Target, a bacterial DUF1573 domain-containing protein: MRNALIACALIIGLQTGPEMQLVPPKLELHADSAGFAQGRVKVLNRGGEPLQLRKVVPSCKCAAATVLTNPIYPLEVGEILVHINTRDWRDSISTVELEIESNAAPTRYVVTVHRRR

Starting nanobody (VHH): QVQLVETGGGLVQAGGSLRLSCVASGGSISRYDAGWFRQAPGKERDFVAGIDDTGSRTYYQDSVKGRFTISRDNAKNTVYLQMNSLKPEDTAVYYCKAVPIYVSGGKPGDQVWGRGTLVTVSS

Predicted structure:
Amino acid sequence: MRNALIACALIIGLQTGPEMQLVPPKLELHADSAGFAQGRVKVLNRGGEPLQLRKVVPSCKCAAATVLTNPIYPLEVGEILVHINTRDWRDSISTVELEIESNAAPTRYVVTVHRRR
Amino acid sequence: QVQLVETGGGLVQAGGSLRLSCVASGGSISRYDAGWFRQAPGKERDFVAGIDDTGSRTYYQDSVKGRFTISRDNAKNTVYLQMNSLKPEDTAVYYCKAVPIYVSGGKPGDQVWGRGTLVTVSS
């Protein structure tokens, strides 16, 4: 009886941790005439505990990410601002990945940038 | 896009029960995570309970666990909060909130609040 109550409480408690969902699930951007692209990603906390964003690491030095909202409480929406400098790119389309580290599961986020030539 | 209206508030004695309803219109609540928040006089609005878009996951503030139950009926476009064993410290205006999770190809929508319903628990 006591062990069953502990198991039920553990299941309920463990299911209420933070849970990150990114909107849109991938970001499509278009560089401006100077070669810079900028966009925002919404960060939904679909869990029951505050989501703490620890760092966002881009896959290249061409990109920077700024966490605009932290922590993100349950049923709240945060934002990450993404800046990408494409001036040294060879291709007219390319991708950058962001590794988003938090107290939830690590998440990789794909940003595709279209560049006019 | 979606509008939310809360009903079911009122005056109840400590130990009593109330059921709040949050009825959505202008769109389907099934595209949203939903939850309840409350604001006591002179305090900030605090999270109470949340439920995902299908109703498969629920979570609660520690102070209401075991007493409150959030649920949803997407066919009726409604989210519920069953409040049992009410205490005077549960006195607050209760707000329904919806957060869009629809993401495929389109712009994400805005989060939505209801106008609130007053719950008063007397000792």
């Amino acid at each position: 009886m006591r062990n069953a109550l502990i198991a039920c409480a553990l299941i309920i408690g463990l299911q209420t941790g933070p849970e990150m969902q990114l909107v849109p699930p991938k970001l499509e951007l278009h560089a401006d005439s100077a070669g810079f692209a900028q966009g925002r990603v919404k960060v939904l906390n679909r869990g029951g505990e505050p989501l703490q964003l620890r760092k966002v690491v881009p896959s290249c030095k061409c990109a920077a990410a700024t966490v605009l909202t932290n922590p993100i409480y349950p049923l709240e929406v945060g934002e990450i601002l993404v800046h990408i400098n494409t001036r040294d790119w060879r291709d007219s389309i390319s991708t950058v990945e962001l590794e988003i580290e938090s107290n939830a599961a690590p998440t990789r986020y794909v940003v595709t940038v279209h560049r006019r030539r | 896009q979606v509008q939310l209206v809360e009903t079911g508030g009122g005056l109840v004695q400590a130990g009593g029960s109330l059921r709040l309803s949050c009825v959505a219109s202008g769109g389907s609540i099934s595209r949203y995570d939903a939850g309840w928040f409350r604001q006591a006089p002179g305090k900030e609005r605090d999270f109470v309970a949340g439920i995902d878009d299908t109703g498969s996951r629920t979570y609660y503030q520690d102070s209401v666990k075991g007493r409150f139950t959030i649920s949803r009926d997407n066919a009726k476009n409604t989210v519920y909060l069953q409040m049992n064993s009410l205490k005077p410290e549960d006195t607050a205006v209760y707000y329904c909130k919806a957060v869009p999770i629809y993401v495929s190809g389109g712009k994400p929508g805005d989060q939505v609040w209801g106008r609130g319903t007053l719950v008063t628990v007397s000792s």

Residues are numbered sequentially along each chain, not by an antibody scheme, and belong to the binder unless marked as the target's. All structures and outcomes here were computed from models of the interface, not measured.

The site centred on the target's Arg46 and Leu75. The binder's Asp33 and Asp53 formed salt bridges with that arginine while Ile101 lay against it. Phe37 and Val99 covered the leucine, and Lys97 hydrogen-bonded to its backbone. In CDR2, Arg57 paired with target Glu19, and Tyr59 rested on target Thr16, Gly47 and Gly48. CDR3 extended across the target's strand residues Val23, Lys42, Leu44 and Val77. This starting design served as the first lead.

Asp52→Glu/Tyr59→Ala, both in CDR2, underperformed the starting design in silico. The longer Glu52 reached target Arg46 but also brought its negative charge near target Glu19. Ala59 only grazed the target glycines that the tyrosine had covered. Charge repulsion, lost packing or both could account for the decline.

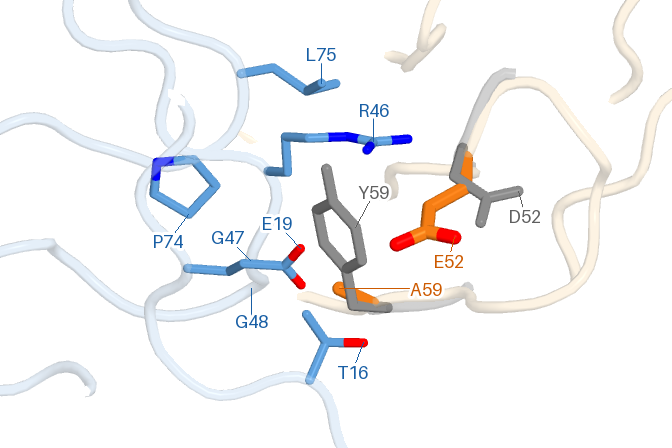
Asp52→Glu/Tyr59→Ala near target Glu19, Arg46, Gly47 and Gly48, with old side chains in gray, new ones in orange and target residues in blue. Dashes in these pictures mark polar contacts in a single prediction; the description keeps to bonds found in a majority of the models.

Arg57→Lys/Thr58→Gln left predicted affinity about the same. Lys57 preserved the salt bridge to target Glu19, as a positive replacement might, and position 58 gave up only a glancing contact with target Thr16. The starting design remained the current lead.

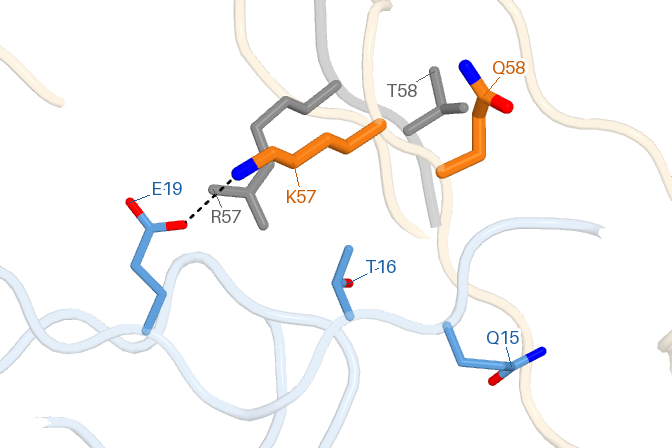
Arg57→Lys/Thr58→Gln beside target Gln15, Thr16 and Glu19.

Asp33→Trp/Tyr59→Ser ranked far lower. The mutant could not be placed reliably on the target, so its new contacts were unknown. One swap removed a CDR1 charge partner of target Arg46, and the other removed the ring lying over target Gly47 and Gly48. Either loss may have mattered.

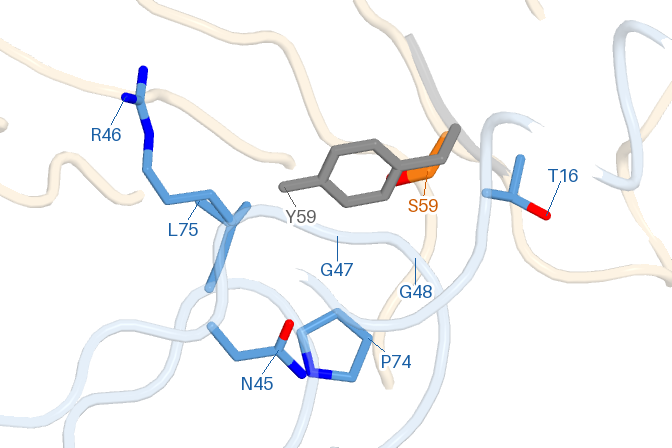
Tyr59→Ser overlaid on the earlier design's pose, with target Thr16, Arg46, Gly47 and Gly48.

With Gly35→Arg/Arg57→Phe, predicted affinity decreased sharply, and no dependable binding geometry emerged. Gly35 in CDR1 had just brushed target Leu75, where a long, charged side chain would plausibly be crowded. Phenylalanine at 57 also lacked the charge to pair with target Glu19.

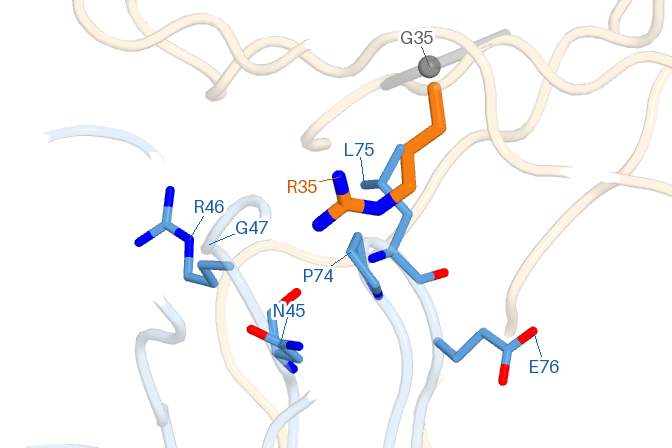
Gly35→Arg laid onto the earlier design's pose, near target Arg46, Pro74 and Leu75.

Gly50→Pro/Ile101→Met greatly underperformed the current lead in silico, and its position on the target was uncertain. Gly50 in CDR2 had sat at the edge of target Leu75, and Ile101 in CDR3 against target Arg46. Proline restricts the backbone and methionine is more flexible than isoleucine, but their effects could not be separated.

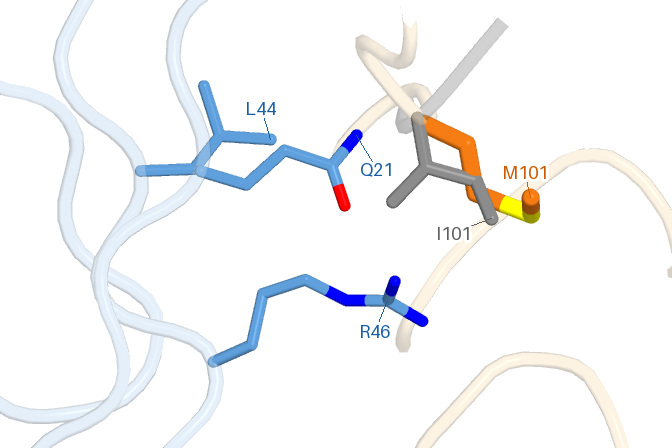
Ile101→Met superimposed on the earlier design's pose, with target Gln21, Leu44 and Arg46.

Tyr59→Val/Pro108→Lys ranked much lower and gave no trustworthy model of the complex. Valine was probably too short to replace the tyrosine over target Gly47 and Gly48. In CDR3, Pro108 had leaned on target Lys42, so a lysine there may have set like charges side by side.

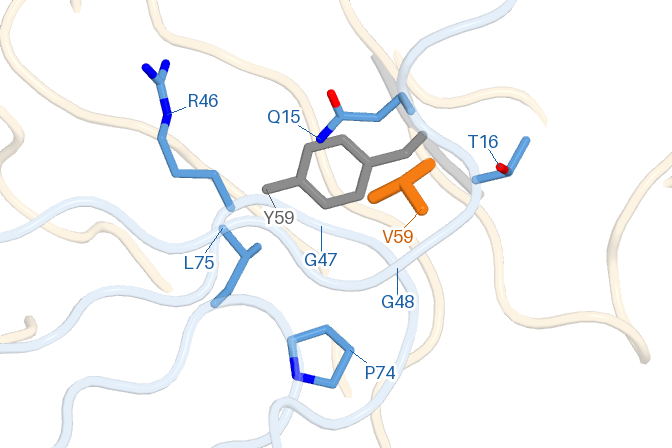
Tyr59→Val near target Gln15, Thr16, Gly47 and Gly48.

Thr58→Val/Val99→Ala brought a large decrease in predicted affinity, with the bound arrangement left unresolved. Thr58 had hardly met target Thr16, whereas Val99 in CDR3 had nestled against target Leu44 and Leu75. Reduced cover for those leucines was a plausible cause, although an effect of Val58 could not be excluded.

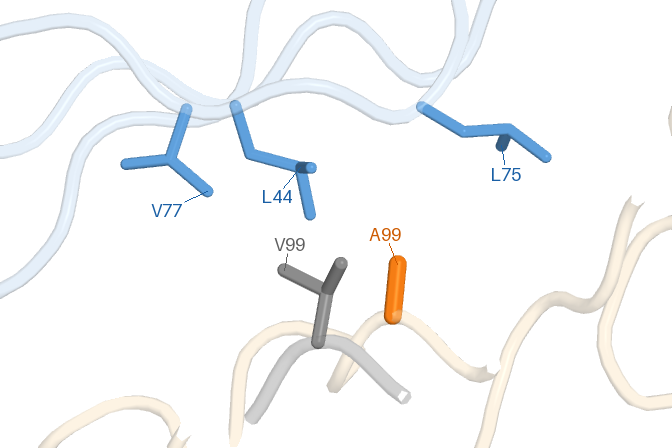
Val99→Ala facing target Leu44, Leu75 and Val77.

Asp33→Phe/Lys97→Ile ranked far below the current lead. Its contacts could not be assigned with confidence, but neither new side chain could perform its predecessor's polar role. Phenylalanine could not form a salt bridge with target Arg46, and the isoleucine side chain in CDR3 had no hydrogen bond to offer the backbone of target Leu75.

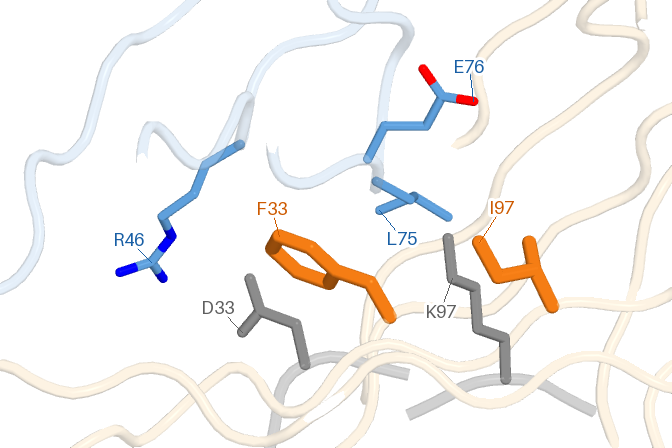
Asp33→Phe/Lys97→Ile with target Arg46, Leu75 and Glu76.

Arg57→Gln/Pro100→Phe roughly matched the current lead in silico and was not kept. Gln57 lost the salt bridge to target Glu19, and Phe100 in CDR3, despite its size, only skimmed target Leu44 as the proline had. Pro108 traded its packing against target Lys42 for a backbone hydrogen bond. The bridge at 57 therefore seemed dispensable, unless the other changes compensated for it.

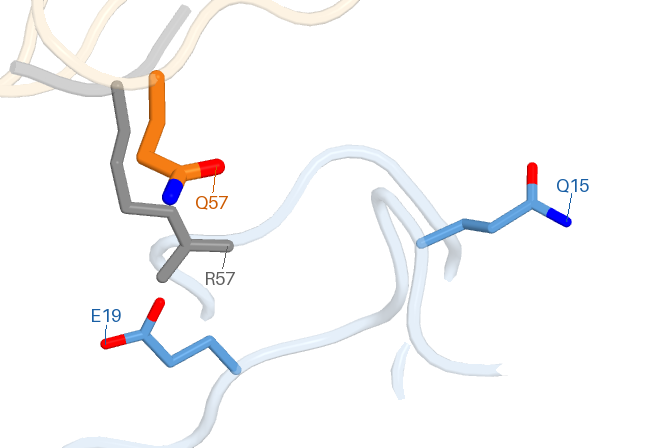
Arg57→Gln beside target Gln15 and Glu19.

Arg57→Lys/Tyr59→His increased predicted affinity and became the current lead. Lys57 still paired with target Glu19. His59 lay against target Gln15, Gly47 and Gly48 and hydrogen-bonded to the backbone of target Gln15, Arg46 and Gly48, while Asp110 gained a salt bridge to target Lys42. Glycines leave a loop's backbone accessible, which should suit a compact ring bearing polar nitrogens. The earlier neutral mutant containing Lys57 hinted that histidine mattered more, but neither swap was tested alone.

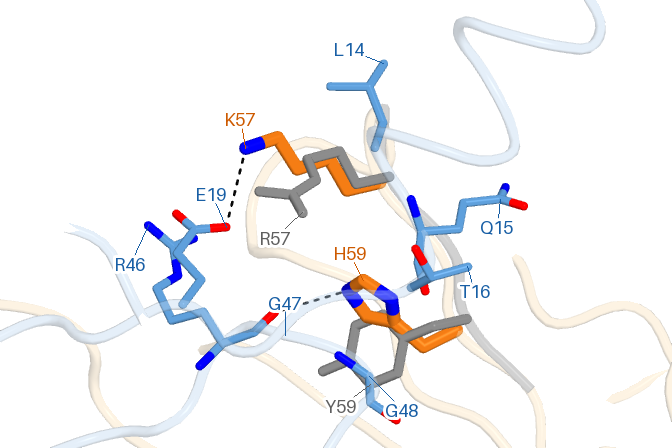
Arg57→Lys/Tyr59→His among target Gln15, Glu19, Arg46, Gly47 and Gly48.

Pro100→Gly/Ile101→Val outperformed that new lead in silico, and both CDR3 swaps were carried forward. Val101 kept the backbone hydrogen bond to target Gln21 and the contact with target Arg46, but no longer packed against target Leu44, which Gly100 only brushed. Gln111 took over from Val99 against target Val77. Hydrogen bonds from His59 to target Gln15 and from Gly109 to target Lys42 disappeared. These contacts did not explain the gain, though glycine may have let the loop settle more easily.

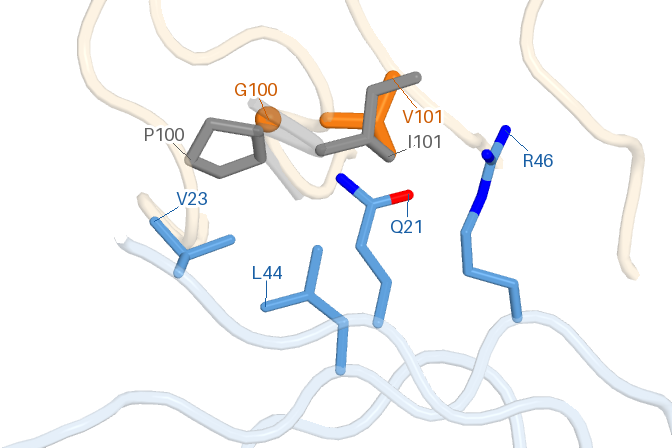
Pro100→Gly/Ile101→Val alongside target Gln21, Val23, Leu44 and Arg46.

For Gly35→Arg/Val99→Leu, predicted affinity decreased steeply, and the binder had no reliable placement. Both swaps added bulk near target Leu75, which Val99 already covered together with target Leu44. Arg35 had now accompanied a large drop with two different partners, suggesting, without proving, that it did not fit.

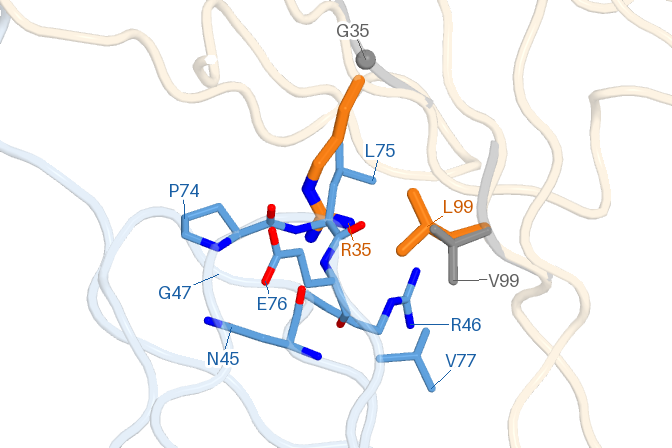
Gly35→Arg/Val99→Leu overlaid on the earlier design's pose, near target Arg46, Pro74, Leu75 and Val77.

Gly50→Phe/Gln111→Trp ranked lower than the current lead. Phe50 pressed against target Arg46 and Leu75, and Trp111 in CDR3 met target Val77 as glutamine had. Lys97 gained packing with target Leu75 and Asp110 bridged to target Lys42, but His59 lost its hydrogen bond to the backbone of target Arg46. The added bulk may have disturbed the polar contacts around that arginine.

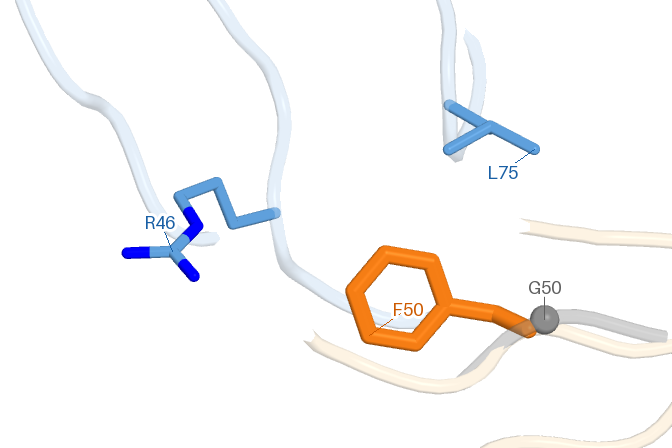
Gly50→Phe next to target Arg46 and Leu75.

Asp33→Met/Pro108→Glu underperformed in silico. Met33 exchanged the salt bridge for packing against target Leu44, Arg46 and Leu75, and Val101 lost its packing with the arginine. Glu108 stayed on target Val23 and added a backbone hydrogen bond to target Lys42, while Lys97 and Asp110 made the same gains as in the preceding mutant. Nonpolar contact appeared to be a poor substitute for charge at 33, in keeping with the tryptophan and phenylalanine mutants, though each carried a second swap.

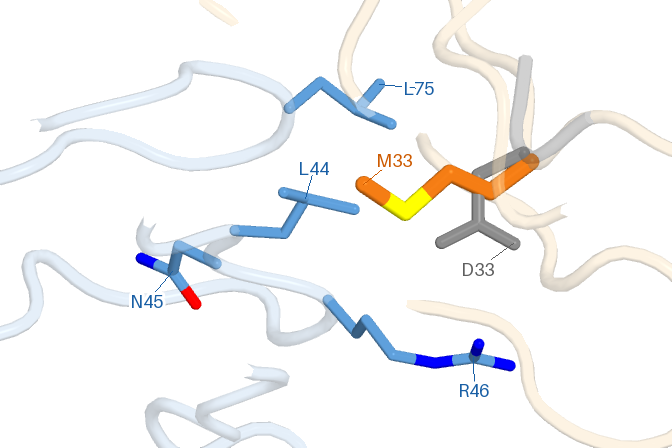
Asp33→Met with target Leu44, Arg46 and Leu75.

Ala34→Gly/Val99→Ser decreased predicted affinity. Position 34 in CDR1 remained marginal to target Leu75. Ser99 still touched that leucine and hydrogen-bonded to its backbone, but lost target Leu44. Lys97 gained packing with target Leu75, and His59 lost its hydrogen bond to target Gly48. As with alanine, a smaller residue at 99 probably covered the hydrophobic patch less well.

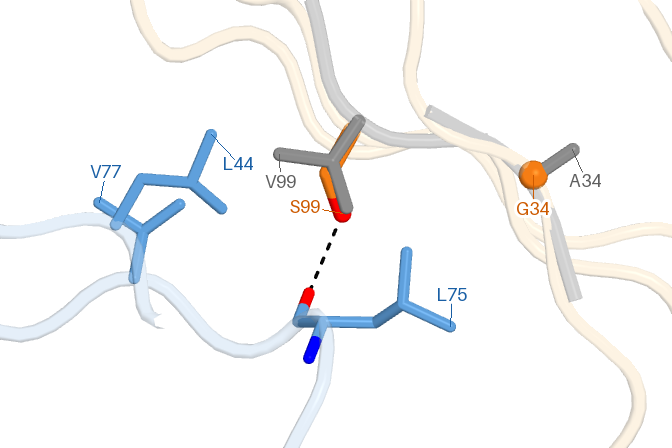
Ala34→Gly/Val99→Ser near target Leu44, Leu75 and Val77.

Lys107→Pro/Pro108→Ala ranked higher and became the current lead. Position 107 had no lasting target contact before or after, and Ala108 rested on target Val23 as Pro108 had in the previous lead. Gly109, however, regained its backbone hydrogen bond to target Lys42. Moving the proline one place earlier may have shaped CDR3 to favor that bond.

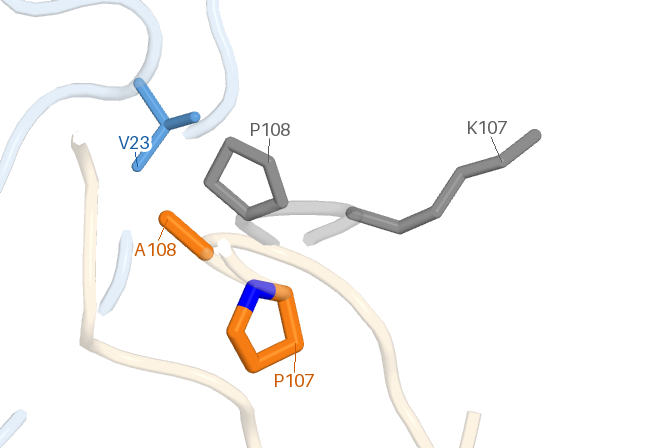
Lys107→Pro/Pro108→Ala beside target Val23.

This last mutant was the best overall and ranked far higher than the start, with a confidently predicted interface. It carried Arg57→Lys/Tyr59→His/Pro100→Gly/Ile101→Val/Lys107→Pro/Pro108→Ala. Its model also showed a backbone hydrogen bond from framework Tyr60 to target Gln15, and Val103 against target Pro25.

Final nanobody: QVQLVETGGGLVQAGGSLRLSCVASGGSISRYDAGWFRQAPGKERDFVAGIDDTGSKTHYQDSVKGRFTISRDNAKNTVYLQMNSLKPEDTAVYYCKAVGVYVSGGPAGDQVWGRGTLVTVSS

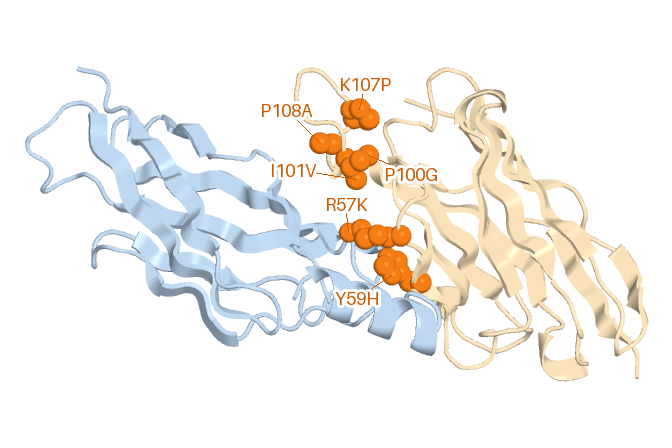
The whole final complex, with the target in pale blue, the binder in pale orange and side chains that differ from the start as orange spheres.

Because swaps always came in pairs, preferences at single positions remain inferences. The predictions favored acidic residues at 33 and 53 around target Arg46, Val99 across target Leu44 and Leu75, and Lys97 reaching the backbone of that last leucine. Framework Phe37 and Phe47 covered target Leu75 and Pro74, though they, like Asp53, were never varied. At 59, the best designs had a histidine that both lay on the target's glycine loop and hydrogen-bonded to it, while 57 seemed more tolerant. In CDR3, they combined Gly100, Val101, Pro107 and Ala108 with backbone hydrogen bonds to target Gln21 and Lys42. The predictions disfavored mutants with nonpolar residues at 33 or 97, small side chains at 59, any tested replacement of Val99, Gly35 or Gly50, a charge at 108, or a longer acid at 52 near target Glu19.